Interviewer: What is the target, and where is its binding site?

Designer: It is a Nonomuraea protein with a Streptomyces killer toxin-like beta/gamma crystallin domain. The binder, a nanobody, sits against several strands and adjoining loops. Every structure here is a computed model, and every binding outcome is predicted from those models rather than measured.

Interviewer: The target sequence is: MRKRSATLAAAAFALGFTGLTATPALAIDNVVCRDGAGFTEIHNEKRHCFANAGSADVYIADVYKINAGNNNITIIYGEYPNQNHNFKSIQINKWGEETFNPRIFVQDVIIK

The starting nanobody is: QVQLVESGGGLVQAGGSLRLSCAASGSTSSILTMGWYRQAPGKERELVAAIRTFSGRTYYADSVKGRFTISRDNAKNTVYLQMNSLKPEDTAVYYCAALTTTEPDNYWGQGTQVTVSS

Structure prediction before any mutation:
Amino acid sequence: MRKRSATLAAAAFALGFTGLTATPALAIDNVVCRDGAGFTEIHNEKRHCFANAGSADVYIADVYKINAGNNNITIIYGEYPNQNHNFKSIQINKWGEETFNPRIFVQDVIIK
Amino acid sequence: QVQLVESGGGLVQAGGSLRLSCAASGSTSSILTMGWYRQAPGKERELVAAIRTFSGRTYYADSVKGRFTISRDNAKNTVYLQMNSLKPEDTAVYYCAALTTTEPDNYWGQGTQVTVSS
Repeated sequence: MRKRSATLAAAAFALGFTGLTATPALAIDNVVCRDGAGFTEIHNEKRHCFANAGSADVYIADVYKINAGNNNITIIYGEYPNQNHNFKSIQINKWGEETFNPRIFVQDVIIK
Repeated sequence: QVQLVESGGGLVQAGGSLRLSCAASGSTSSILTMGWYRQAPGKERELVAAIRTFSGRTYYADSVKGRFTISRDNAKNTVYLQMNSLKPEDTAVYYCAALTTTEPDNYWGQGTQVTVSS
């Protein structure tokens, strides 16, 4: 179990993801949101914030908006109803915003 | 830009093993995930196994966990699917897929037939 980053989402269709630890090198973390911090933000009924370079499996359902914040990011996502079987990707540049209608299932967040 | 070439399919008896290979070429530095899907007659295509290129994290469908292993040769942009303890239910066309940064949808191989006889 180990160290590294705030964690890891469980593989599930339902809401309710679990997090993640730390190392000497920074790793991507699911962090407490702070306005003005420049965090990458993923929005469904909740606000999910991410900091530091790296990648995380997040499994966030029903996402309608992603803000890159002070990061260049790549998102791996799926579209319902095949969200776990047909993955797609999108790159979002710093301070960019993408909205999704219909909503998407976010699999991975990659901060460069 | 990404081309995928599969190999290793064939006919095998139940309980046997096969190893599938998929070599990627072209703009391979853009690849985020490689994996294997399968489609049996009358069924929808399903994801069997996948591997993320940077983290090495793997995914397996429940029906193949413990029997199939996906691996990747990082230097060669090649993924392998080791299929052990094969069952007639594993009979399908197996497709290699790659998800890249440059296109939202997967690139697909042509598919390779795996037939497991009882």

Numbering runs sequentially along each chain, not by an antibody scheme. Each step mutates the incumbent, the best nanobody so far.

Binder Arg57, in CDR2, packs against target Asp57 and forms a salt bridge with it. Does lysine in place of Arg57 make the association less stable?

Designer: No, predicted stability is about the same, so arginine stays. Lysine keeps the bridge and hydrogen-bonds to target Tyr59, while binder Arg52 gains a hydrogen bond to target Gln107. Either positive side chain seems to serve.

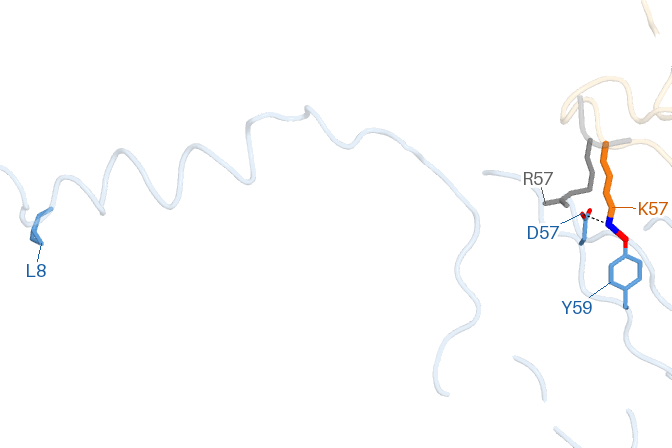
Lysine in place of Arg57 near target Asp57 and Tyr59, with the old side chain gray, the new one orange and target residues blue. Each close-up shows one of several predicted models, with close polar atoms joined by dashes; some don't hold up in repeat predictions, and the text doesn't count them.

Interviewer: Binder Arg52 and Asp105 form salt bridges with target Asp108 and Lys88, respectively. Describe binding with serine in place of Arg52 and glycine in place of Asp105.

Designer: It is predicted to be weaker than the incumbent's. No reliable pose emerges. Losing both charge pairs is a plausible cause, but their effects cannot be separated.

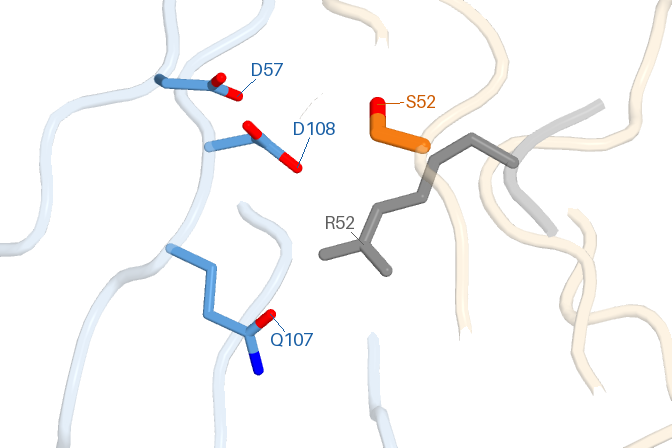
Serine in place of Arg52, with target Asp57, Gln107 and Asp108.

Interviewer: Binder Thr33 grazes target Ile76. Take serine in place of Thr33 and, at two salt-bridging positions, glycine in place of Arg57 and tyrosine in place of Asp105. A stronger binder or a weaker one?

Designer: A weaker one, by prediction. Its placement is uncertain, though removing two charged partners may be the cost.

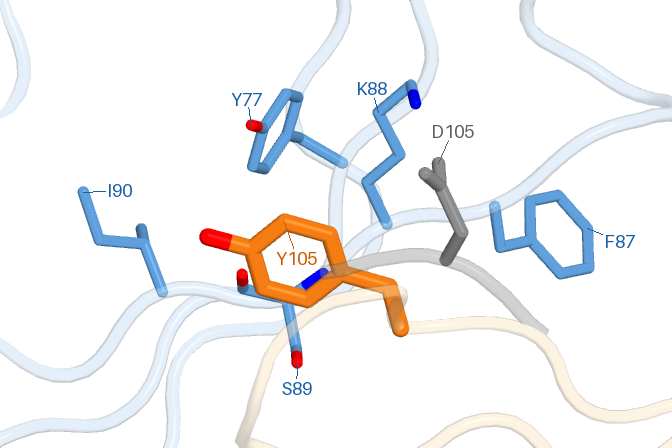
Tyrosine in place of Asp105, with target Tyr77, Phe87, Lys88 and Ser89.

Interviewer: Binder Leu32, in CDR1, rests against target Thr74 and Ile76. Would methionine in place of Leu32 be an upgrade?

Designer: No, a predicted downgrade, without a dependable pose. Methionine is also hydrophobic, so its longer, more flexible shape may be what fits poorly.

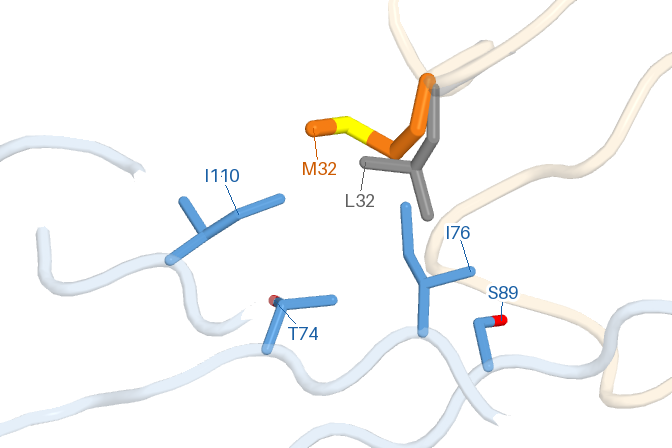
Methionine in place of Leu32, with target Thr74 and Ile76.

Interviewer: Binder Leu99, in CDR3, lies against target Ile76, Phe87, Lys88 and Ser89. Binder Thr33 skims the surface, and binder Ser55 has no consistent partner. With aspartate in place of Thr33, arginine in place of Ser55 and valine in place of Leu99, do we lose affinity?

Designer: Yes, predicted affinity falls. The new contacts are unresolved. Valine may be too short to cover leucine's patch, but either new charge could also hurt.

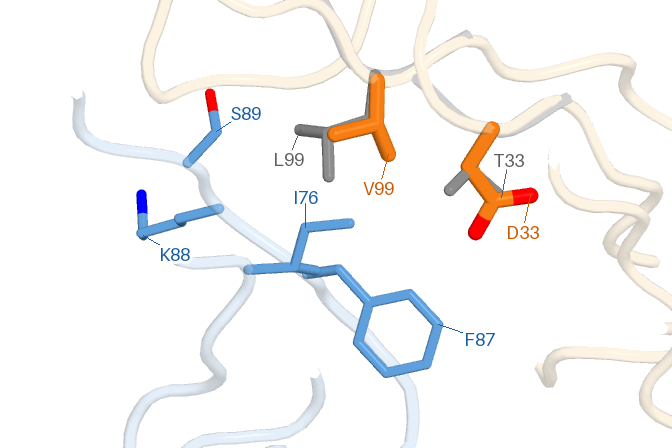
Valine in place of Leu99 and aspartate in place of Thr33, with target Ile76, Phe87, Lys88 and Ser89.

Interviewer: Binder Glu103 and Pro104 hydrogen-bond through their backbones to target Ser89. Do lysine in place of Glu103 and serine in place of Pro104 destabilize the association?

Designer: No, the modelled association becomes far more stable, and this is the new incumbent. Both backbone bonds persist, and binder Arg52 gains a hydrogen bond to target Gln107. That bond also appears with lysine at 57, without benefit, so the contacts hardly explain the gain. Reversing the charge or relieving proline's constraint on CDR3 might contribute.

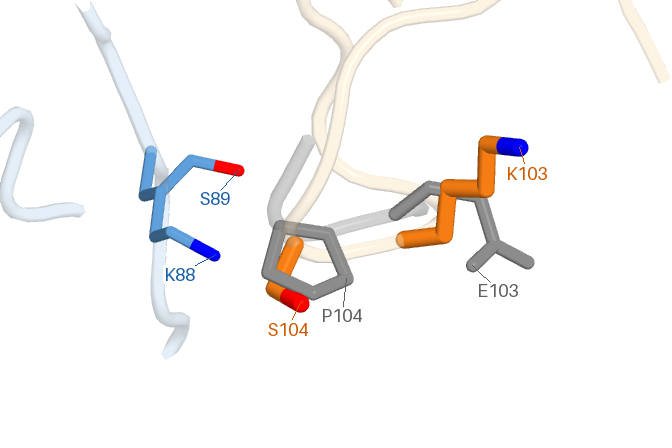
Serine in place of Pro104 and lysine in place of Glu103, with target Lys88 and Ser89.

Interviewer: Binder Leu32 meets target Thr74 and Ile76, binder Thr33 brushes target Ile76 and Phe87, and binder Arg52 holds target Gln107 and Asp108. How does binding compare with arginine in place of Leu32, glutamate in place of Thr33 and glycine in place of Arg52?

Designer: It is predicted to be far weaker, with no trustworthy pose. Charges beside a hydrophobic patch and the lost salt bridge could both be responsible.

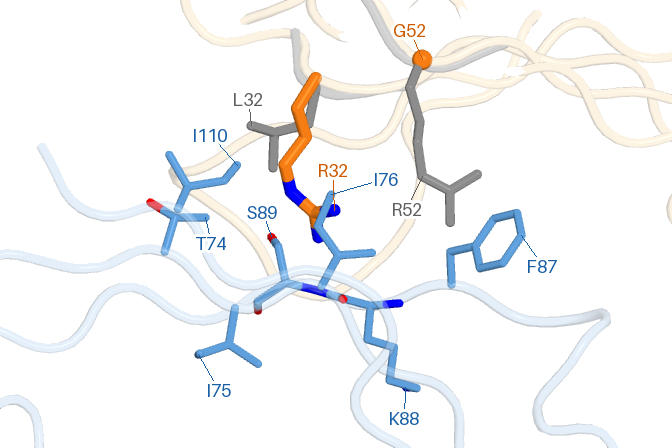
Arginine in place of Leu32 and glycine in place of Arg52, with target Thr74, Ile76, Phe87 and Ile110.

Interviewer: Consider tyrosine in place of Asp105 alone, changing the partner of target Lys88. Stronger or weaker?

Designer: Far weaker, the prediction says. The pose is unclear, but tyrosine cannot supply the negative charge, which suggests that this salt bridge matters greatly.

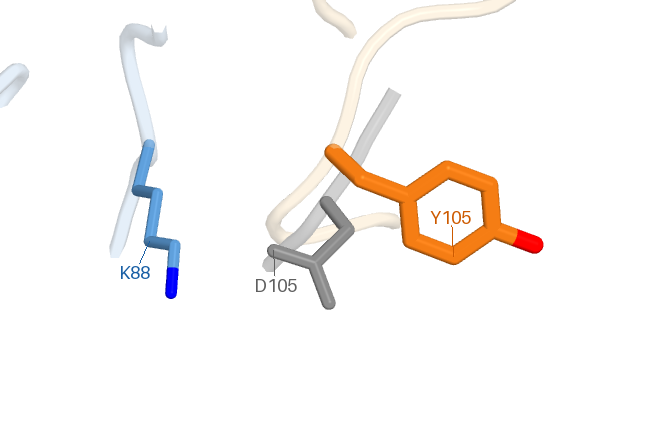
Tyrosine in place of Asp105, with target Lys88.

Interviewer: Binder Ser104 pairs backbone to backbone with target Ser89. Would leucine in place of Ser104 be an upgrade?

Designer: No, a large predicted downgrade. The backbone bond survives and binder Arg52 gains packing against target Ile76, so contacts don't explain it. Perhaps this loop position prefers a small, polar residue.

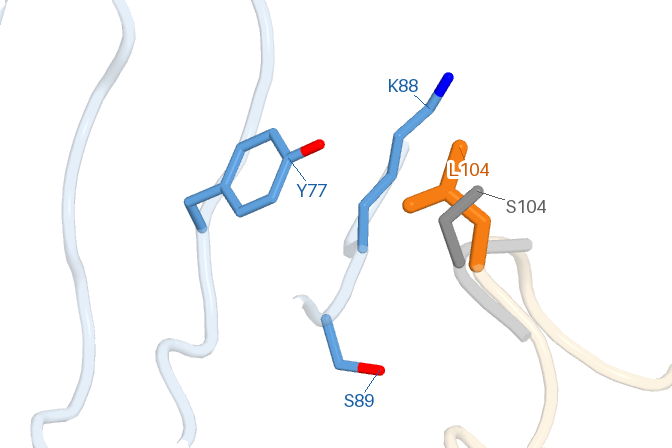
Leucine in place of Ser104, with target Tyr77, Lys88 and Ser89.

Interviewer: Binder Thr101 leans on target Gln91. With proline in place of Thr101, do we lose affinity?

Designer: Yes, computed affinity falls. Proline still touches target Gln91, but binder Arg52 loses its hydrogen bond to target Gln107. The rigid ring may shift how the binder sits.

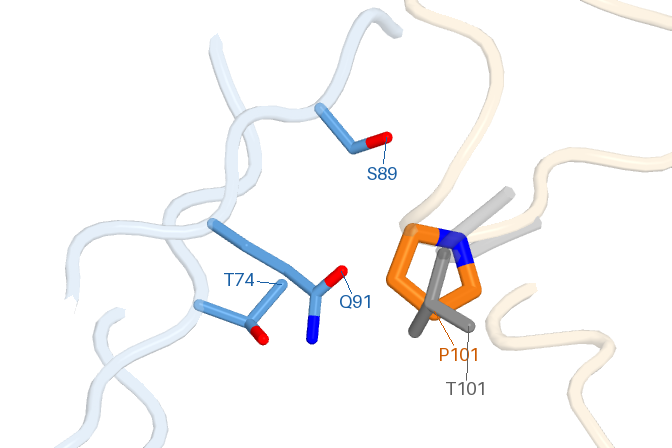
Proline in place of Thr101, with target Thr74, Ser89 and Gln91.

Interviewer: Binder Leu99 covers target Ile76 and Phe87 through Ser89. Does histidine in place of Leu99 make the association less stable?

Designer: Yes, far less stable in the prediction, which finds no convincing pose. A polar ring probably suits this largely hydrophobic patch much less than leucine does.

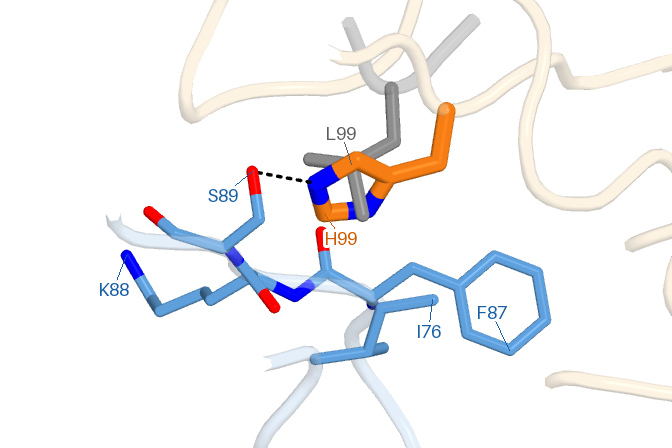
Histidine in place of Leu99, with target Ile76, Phe87, Lys88 and Ser89.

Interviewer: Back at the contact with target Gln91, describe how the variant with glutamate in place of Thr101 binds.

Designer: It is predicted to bind more tightly, and becomes the incumbent. Glutamate keeps that contact, packs against and hydrogen-bonds to target Thr74, and forms a salt bridge with target Lys112. Its length and charge seem to reach partners that threonine cannot.

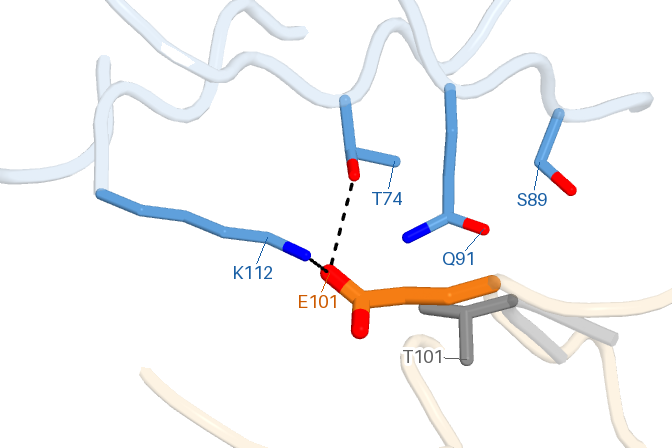
Glutamate in place of Thr101, with target Thr74, Gln91 and Lys112.

Interviewer: Binder Asn106 makes no lasting contact. Does leucine in place of Asn106 give a stronger binder or a weaker one?

Designer: A stronger one, as modelled, and it is carried forward. Leucine only brushes target Phe87, but binder Ala50 now packs against that ring, while binder Arg57 stops packing against target Tyr59. A more hydrophobic setting for the ring may be the benefit.

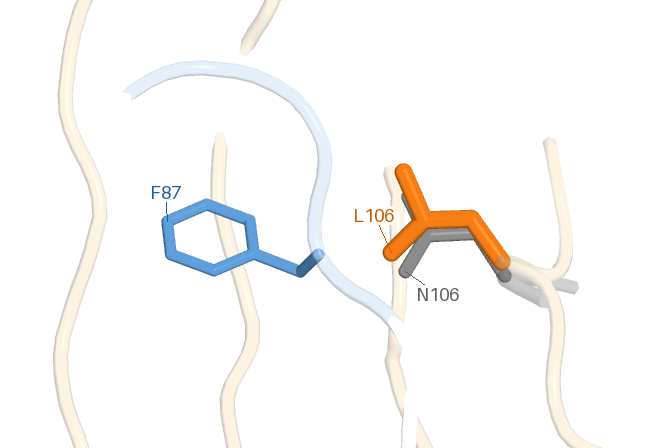
Leucine in place of Asn106, with target Phe87.

Interviewer: Binder Ser29 also lacks a regular partner. Would aspartate in place of Ser29 be an upgrade?

Designer: No, more of a wash in predicted binding, so the incumbent stands. Binder Arg57 loses its packing against target Asp57. The new aspartate finds no partner either, which probably explains the indifference.

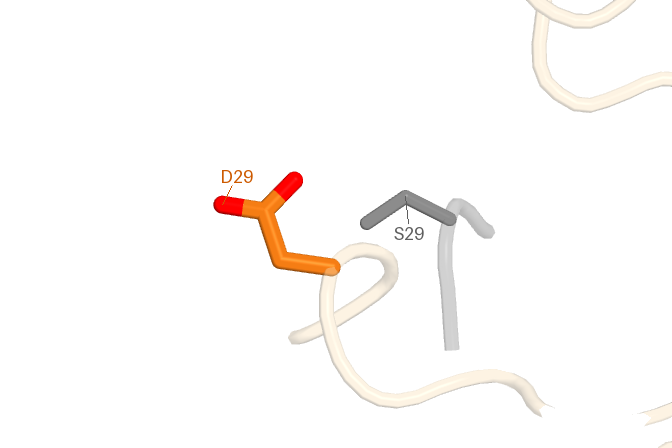
Aspartate in place of Ser29, with no target residue near enough to draw.

Interviewer: Binder Tyr59 grazes target His85, while binder Ser29 and Ser55 remain unengaged. With aspartate in place of Ser29, asparagine in place of Ser55 and isoleucine in place of Tyr59, do we lose affinity?

Designer: No, we gain predicted affinity, and all three join the incumbent. Binder Ile59 and Arg52 now pack against target Phe87, and binder Arg52 and Phe54 against target Ile76. Binder Asn55 lightly touches target Ser55, Asp57 and Asp108, and binder Asp29 stays free. Fuller hydrophobic packing is a likely reason, though no single mutation can take the credit.

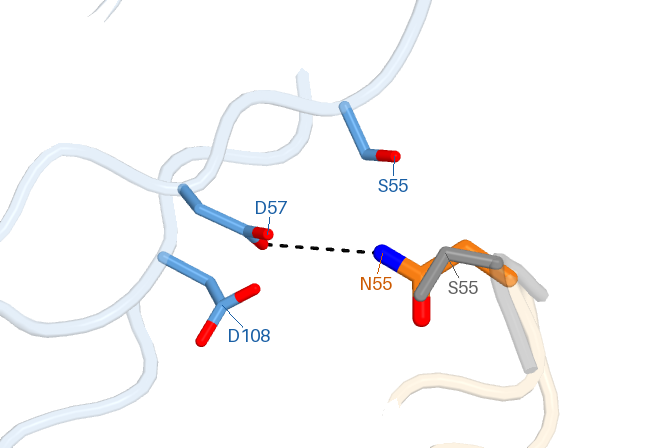
Asparagine in place of binder Ser55, with target Ser55, Asp57 and Asp108.

Interviewer: Binder Arg52 now lies across target Ile76 and Phe87 while bonding to target Gln107 and Asp108. Does isoleucine in place of Arg52 destabilize the association?

Designer: Yes, the modelled association is less stable. Isoleucine just grazes target Asp108. Binder Arg57 picks up the salt bridge and contacts target Tyr59, while binder Phe54 trades target Ile76 and Ile110 for target Ala56. Arginine apparently offers both a long stem for packing and a charged tip.

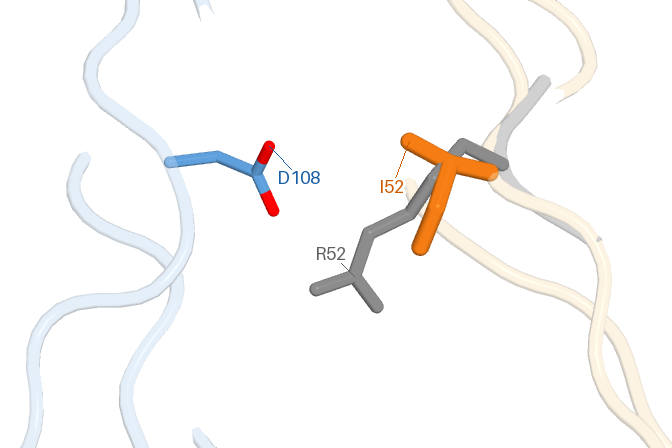
Isoleucine in place of Arg52, with target Asp108.

Interviewer: Binder Leu32 now rests on target Ile76. Describe binding with isoleucine in place of Leu32.

Designer: It is expected to be about the same as the incumbent's, so leucine stays. Isoleucine keeps the contact, and binder Arg57 adds a salt bridge to target Asp108. Either branched hydrophobic side chain seems to fit.

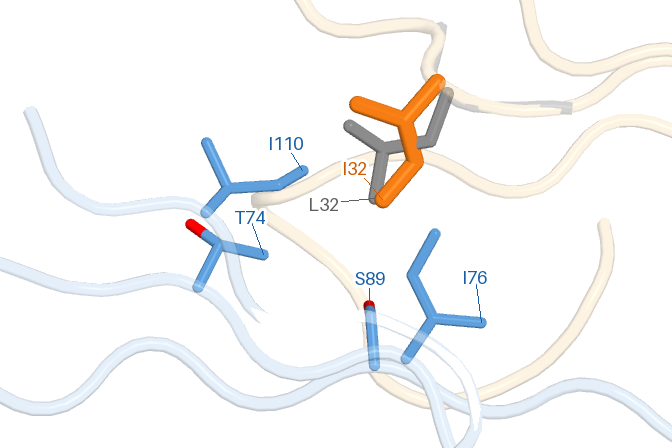
Isoleucine in place of Leu32, with target Thr74 and Ile76.

Interviewer: Binder Phe54 sits against target Ser55, Ile76, Asp108 and Ile110, and binder Leu106 brushes target Phe87. With tyrosine in place of Phe54 and asparagine in place of Leu106, is the binder stronger or weaker?

Designer: Weaker, by prediction. Tyrosine hydrogen-bonds to target Asp108 and keeps the other contacts. Asparagine still brushes target Phe87, but binder Arg52 no longer packs there. Undoing the earlier gain at 106 could account for this, so tyrosine's own effect is unknown.

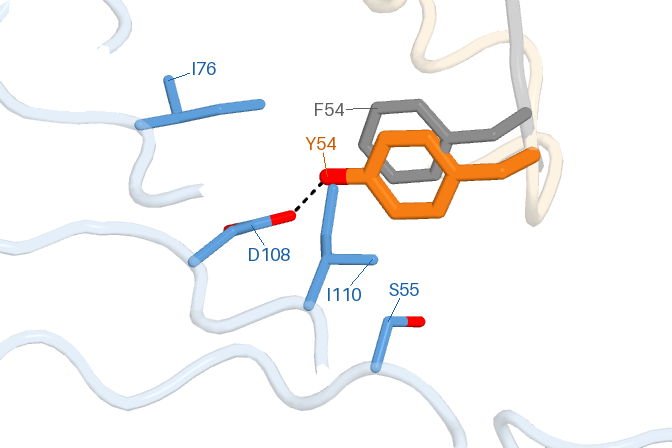
Tyrosine in place of Phe54, with target Ser55, Ile76, Asp108 and Ile110.

Interviewer: Which design is best overall?

Designer: The incumbent carrying Asp29, Asn55, Ile59, Glu101, Lys103, Ser104 and Leu106. It is predicted to bind far better than the start, with a confidently modelled interface. Its sequence is: QVQLVESGGGLVQAGGSLRLSCAASGSTDSILTMGWYRQAPGKERELVAAIRTFNGRTIYADSVKGRFTISRDNAKNTVYLQMNSLKPEDTAVYYCAALTETKSDLYWGQGTQVTVSS

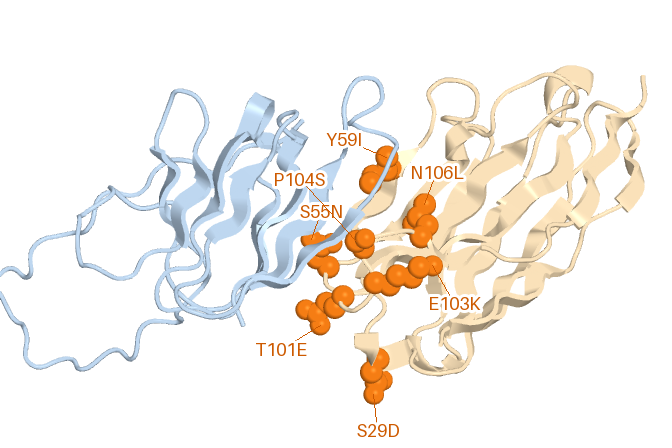
The whole final complex, target pale blue and binder pale orange, with side chains that differ from the start as orange spheres.

Interviewer: What does this target want from a binder?

Designer: The predictions favor hydrophobic cover over target Ile76 and Phe87: binder Leu99, leucine or isoleucine at 32, and Leu106 at the edge, alongside Leu47, Ala50, Phe54 and Ile59. Around that patch they favor complementary charges. Binder Arg52 pairs with target Asp108, arginine or lysine at binder position 57 with target Asp57, binder Glu101 with target Lys112, and binder Asp105 with target Lys88. The CDR3 backbone bonds to target Ser89, and that loop fares best with Lys103 and Ser104 together.

They disfavor giving up the charge at binder positions 52 or 105, and placing methionine at 32, histidine at 99, proline at 101 or leucine at 104.